Designing a minibinder against a YbaK domain protein

The target is a YbaK/aminoacyl-tRNA synthetase-associated domain-containing protein from Actinomycetota, possibly a single domain of it: MATEDLTRALDEAGAAYELLTHAHTESALAEAQALGLSADDVAKTLIVKIAEGYLRAVVLASCRLDERKVRDVTGGSKKDIHLAAEDDLRRDYPDFELGAVPPVGGSRRDAVIVDSRVNARESVVLEAGSHDQSVRIATADLVRAAGAEVADICRED

The starting minibinder has 92 residues: SIEEILEEFIDQMLEILEEYKEKYGFDLDKLREFINKEIKKRGVKTPAKVANLAWEFLMENYPEVGDLDSIFAKINNFLDDFLEYLEKKYGR

The site mixes basic target residues (K44, R64, K78, R155) with leucines (L29, L46, L83) and a loop carrying E26 and S27. The binder meets it with helix 3, helix 4 and the loop between them. Every structure and binding effect described here is predicted by computer, not measured. Swaps are always in the binder and are made on the working design, the best one so far.

Design 1 combines P63Q, D69W and L79D. Loop residue P63 lies against target L29 and Q33, its backbone hydrogen-bonded to S27. In helix 4, D69 forms a salt bridge with target K44 and touches L46, while L79 grazes target R155. The design scores far below the start and has no reliable pose. Losing the charge pair may contribute, though the swaps cannot be separated.

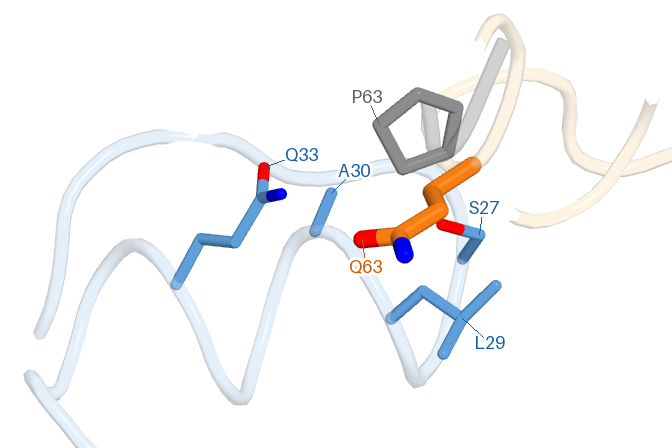
P63Q overlaid on the earlier pose near target S27, L29 and Q33, with the old side chain gray, the new one orange and target residues blue. Dashes in these pictures mark polar contacts in a single prediction; the text goes by what most predictions agree on, which may be fewer bonds.

Design 2 makes G66S in the loop, which skims target E26 and S27, D69N at the bridge to target K44, and S70D, marginally in reach of target L83. These are predicted to destabilize the complex greatly, leaving the new contacts uncertain. Asparagine keeps aspartate's shape without its charge, which could matter beside a lysine.

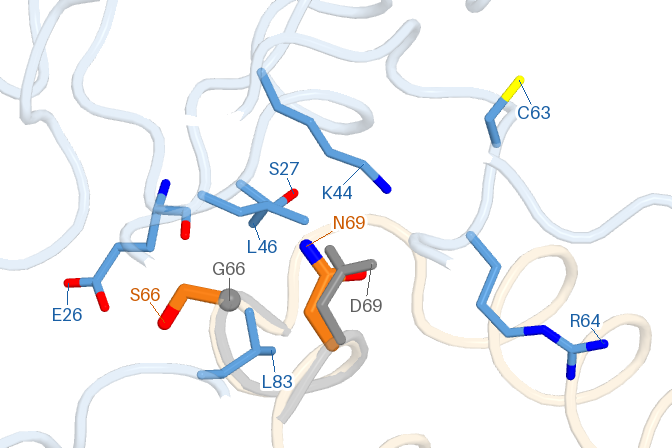
D69N and G66S overlaid on the earlier pose near target E26, S27, K44 and L46.

Design 3 joins A51E, P63L and F72E. A51 in helix 3 and F72 in helix 4 both brush target R64, and P63 rests on target L29. It scores far below the working design, with no dependable placement. Adding acids near an arginine is apparently not enough.

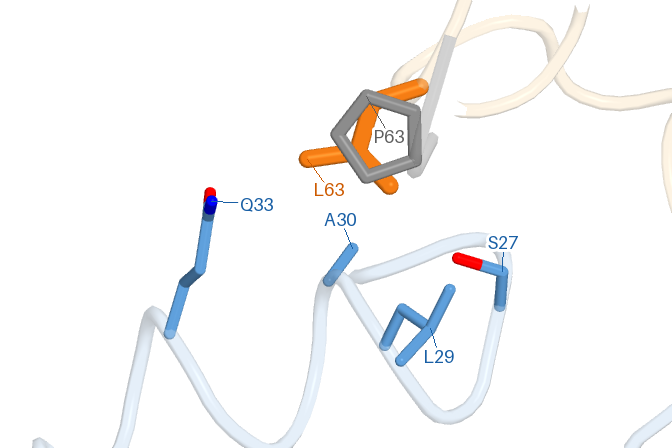
P63L beside target S27, L29, A30 and Q33.

Design 4 carries W55Y, G66Q and D69M. W55 in helix 3 leans on target R64, G66 borders the target's loop, and D69 pairs with target K44. A large destabilization is predicted, and the pose is unresolved. The smaller ring and the lost charge are both plausible causes.

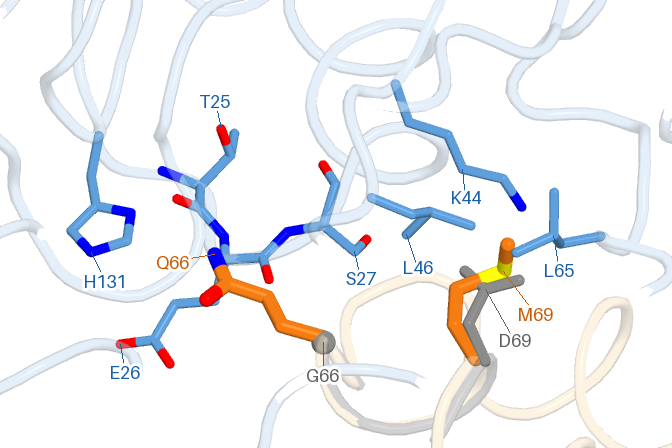
D69M and G66Q overlaid on the earlier pose near target E26, K44 and L46.

Design 5 brings P63A, F72W and N76M, at residues facing target L29, R64 and R155 respectively. It scores far below the working design. With no trustworthy pose, crowding of the arginines by larger nonpolar groups is only a guess.

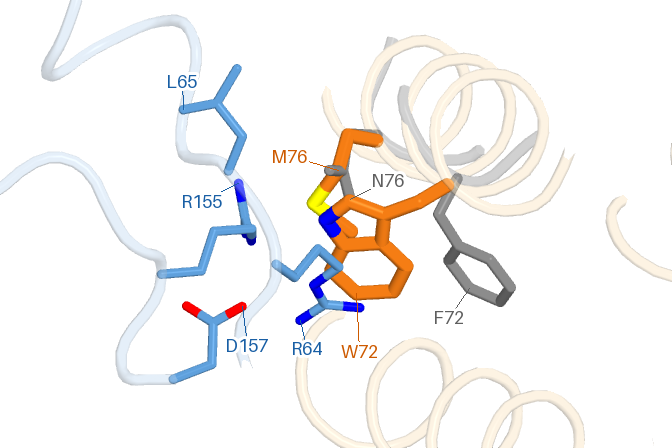
F72W and N76M overlaid on the earlier pose near target R64 and R155.

Design 6 applies E64Y, D69A and F72D. Loop residue E64 lightly touches target E26, S27 and A30, and the other two face target K44 and R64. The complex is predicted to be much less stable, with no clear arrangement. Again the missing salt bridge is one suspect.

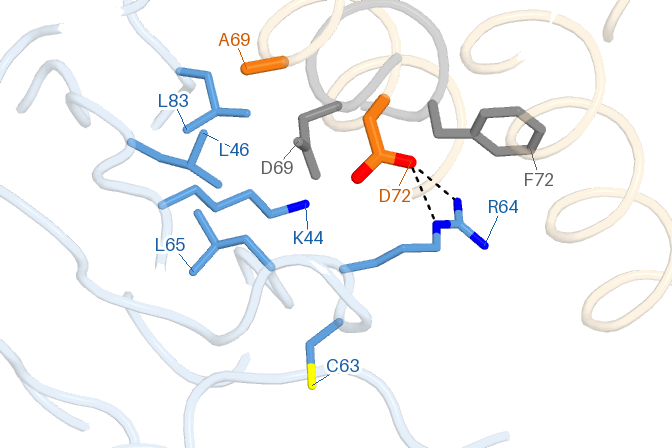
D69A and F72D beside target K44, L46 and R64.

Design 7 makes one swap, D80G, where helix 4 forms a salt bridge with target K78. It scores far below the working design and cannot be placed reliably. Glycine removes the charge and tends to loosen helices, and either effect could be responsible.

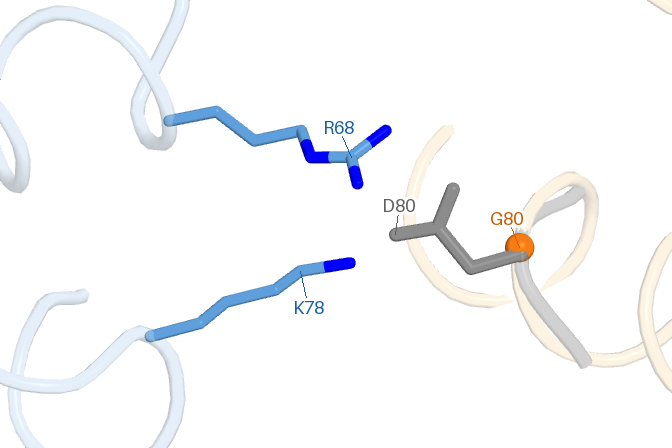
D80G overlaid on the earlier pose near target R68 and K78.

Design 8 combines P63L, G66H and F72Q. The proline sits on target L29 and Q33, while the glycine and phenylalanine only skim the target's loop and R64. It scores about level with the working design, which stays in place. L63 keeps the backbone bond to target S27 and touches L29 and A30, H66 meets target E26 and L98, and Q72 lies against target R64. Elsewhere, binder K23 pairs with target E86 and binder N77 hydrogen-bonds to target E67, but binder D67 nears the like-charged E86 and binder N52 leaves target D157. Gains and costs may cancel. Since leucine is tolerated here, P63L alone probably does not explain design 3.

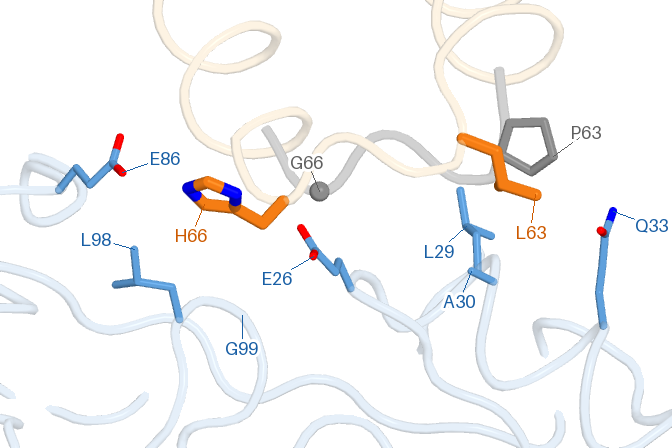
P63L and G66H beside target E26, L29, A30 and L98.

Design 9 is M59R, at a helix 3 methionine resting on target L29. This swap is predicted to destabilize the complex severely. No firm pose emerges, but a positive charge probably suits neither the leucine nor the basic surroundings.

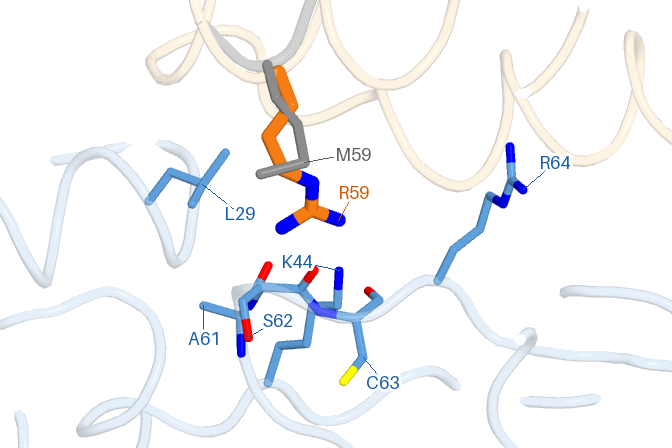
M59R overlaid on the earlier pose near target L29, K44 and R64.

Design 10 revisits the partner of target K78 with D80E. It scores far below the working design, its contacts uncertain. Because the charge is retained, this result and D80G together suggest that aspartate's particular reach matters.

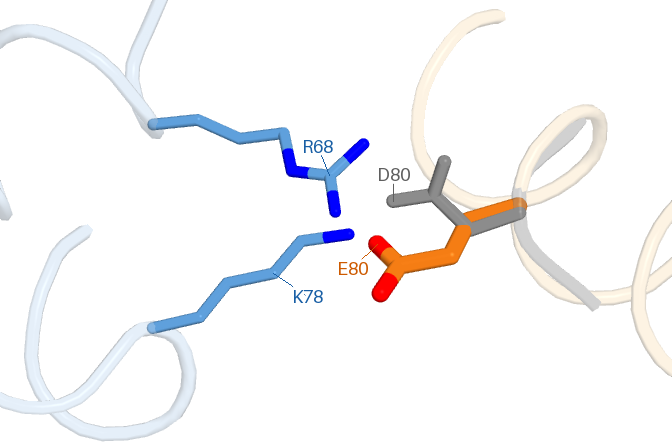
D80E overlaid on the earlier pose near target R68 and K78.

Design 11 has E64P next to the target's loop, D69R at the bridge to target K44, and F72M at the edge of target R64. The prediction is a far less stable complex without a settled pose. Repulsion between the new arginine and K44 may play a part.

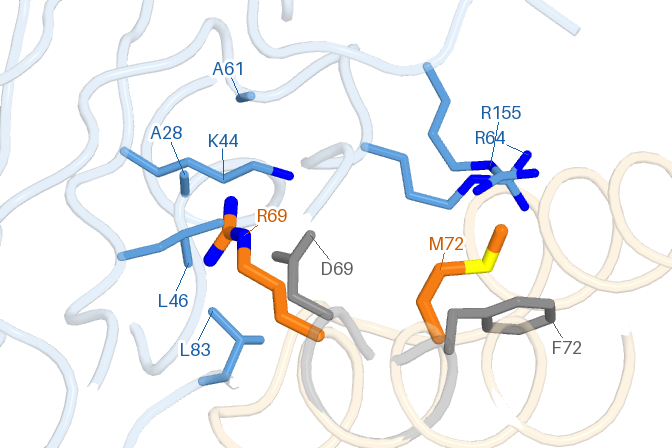
D69R and F72M overlaid on the earlier pose near target K44, L46 and R64.

Design 12 introduces A51Y, A73H and N76Y. A51 grazes target R64, while A73 and N76 in helix 4 sit against target L83 and R155. It scores far below the working design. No reliable pose shows why, though the rings may not fit where small residues sat.

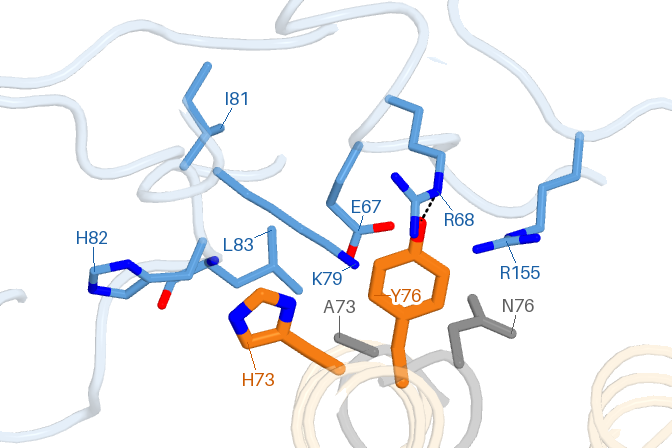
A73H and N76Y beside target R68, L83 and R155.

Design 13 makes D69N, S70T and N76S along helix 4, opposite target K44, L83 and R155 respectively. Strong destabilization is predicted, with the placement in doubt. Every replacement of D69 so far accompanies a large drop, which suggests that its charge matters, although none tests it alone.

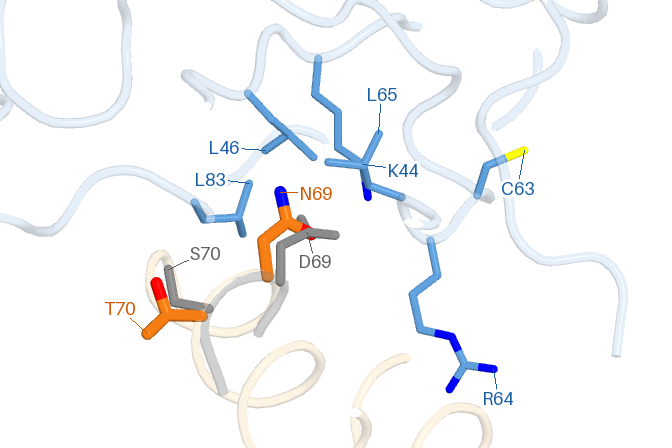
D69N and S70T overlaid on the earlier pose near target K44, L46 and L83.

Design 14 is P63Y alone, at the contact with target S27, L29 and Q33. It scores far below the working design and lacks a credible pose. Design 8 shows that proline can be replaced in some settings, so tyrosine's bulk is the likelier problem.

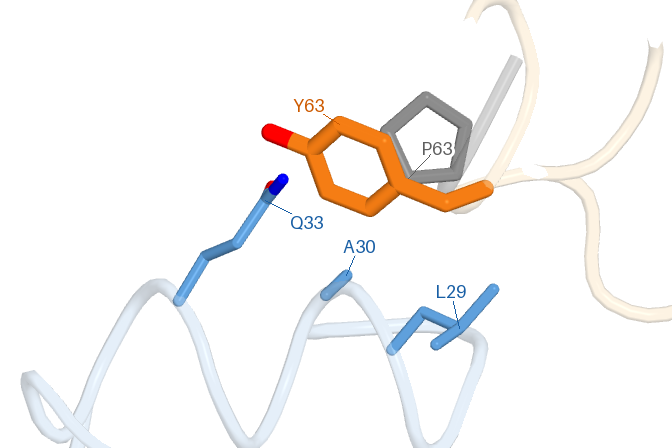
P63Y overlaid on the earlier pose near target L29, A30 and Q33.

Design 15 groups N52L, V65A and L79V. N52 in helix 3 hydrogen-bonds to target R64 and touches D157, while V65 and L79 just reach target S27 and R155. The set is predicted to destabilize the complex greatly, and its contacts are unresolved. Leucine's side chain cannot hydrogen-bond, and the two smaller residues might also loosen the binder's own packing.

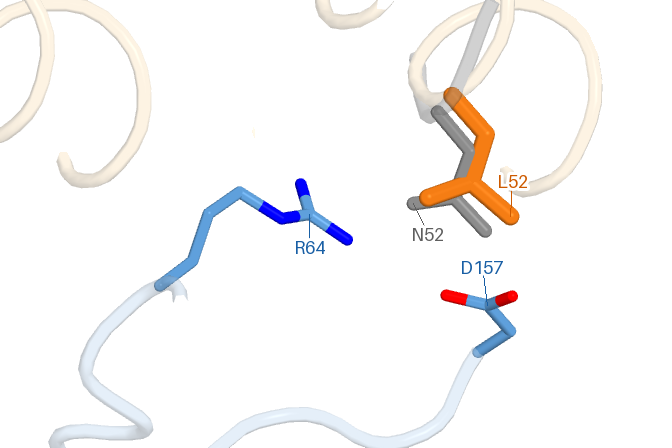
N52L beside target R64 and D157.

Design 16 is N76D, at the asparagine lying against target R155. It scores far above the working design and replaces it. D76 still touches target R155 and now forms salt bridges with both R155 and R64. Binder N52 trades its contact with target D157 for a hydrogen bond to the E156 backbone, and binder W55 gains target S62 and C63. The likely reason is that aspartate puts a negative charge between two arginines with almost no change in shape.

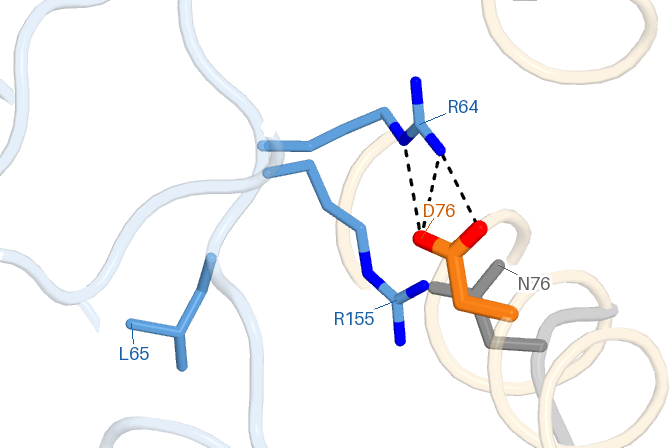
N76D beside target R64, L65 and R155.

Design 17 adds N52D, D76I and D80V. N52 bonds to target R64 and E156, D76 bridges target R64 and R155, and D80, in this working design, pairs with target R68 and R155. The complex is predicted to be far less stable, with no convincing pose. Stripping both acids from the arginine cluster probably costs more than an acid at 52 could repay.

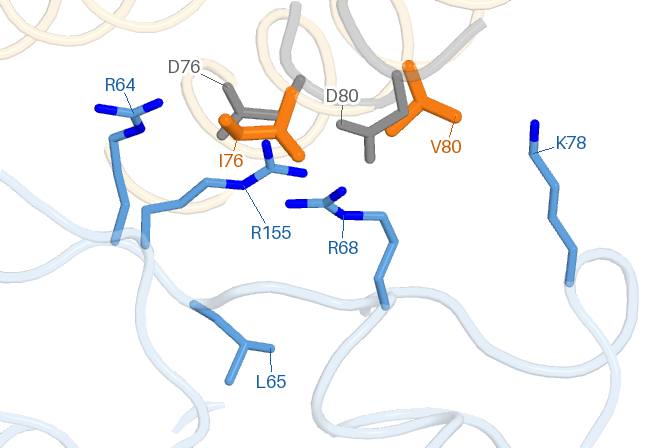
D76I and D80V overlaid on the earlier pose near target R64, R68 and R155.

Design 18 keeps D76 and makes G66P, N77K and R92N. G66 skims target E26 and S27, N77 in helix 4 hydrogen-bonds to target E67, and terminal R92 has no lasting target contact. These swaps are predicted to stabilize the complex and are carried forward. P66 settles against target E26, while neither K77 nor N92 holds a contact. Proline may stiffen the loop usefully, but no swap can be credited individually.

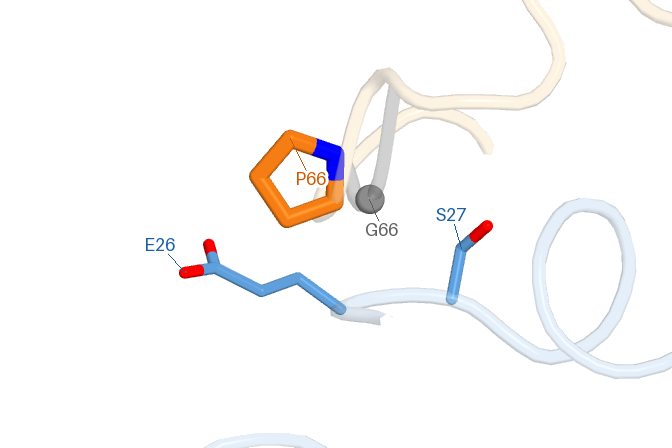
G66P beside target E26 and S27.

The best design overall is design 18, which carries G66P, N76D, N77K and R92N, scores far above the start and has a confidently predicted interface: SIEEILEEFIDQMLEILEEYKEKYGFDLDKLREFINKEIKKRGVKTPAKVANLAWEFLMENYPEVPDLDSIFAKIDKFLDDFLEYLEKKYGN

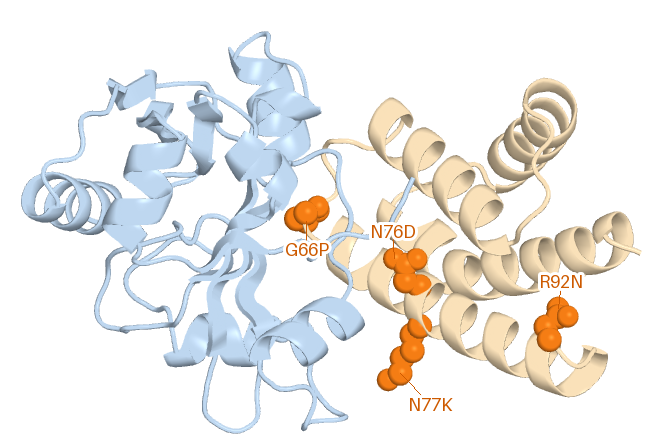
The final complex, with the target pale blue, the binder pale orange and side chains that differ from the start as orange spheres.

For this target, the predictions favor short acidic side chains along helix 4: D69 for target K44, D76 for target R64 and R155, and D80 for target R68 and R155. The clearest evidence is at 76, where one swap gives a large predicted gain. On helix 3, the favored design keeps polar N52 bonded to target R64 and E156, aromatic W55 across target S62 to R64, and nonpolar M59 on target L29 and S62. Binder prolines 63 and 66 cover target L29 and E26, and binder F72 lies on target R64, although leucine, histidine and glutamine together score about as well at those positions in the starting design.

The predictions disfavor arginine at 59, tyrosine at 63, and glycine or even glutamate at 80. Less certainly, since the evidence comes from combined swaps, they also disfavor losing the acid at 69, adding one at 72, or putting bulky or nonpolar groups at 76.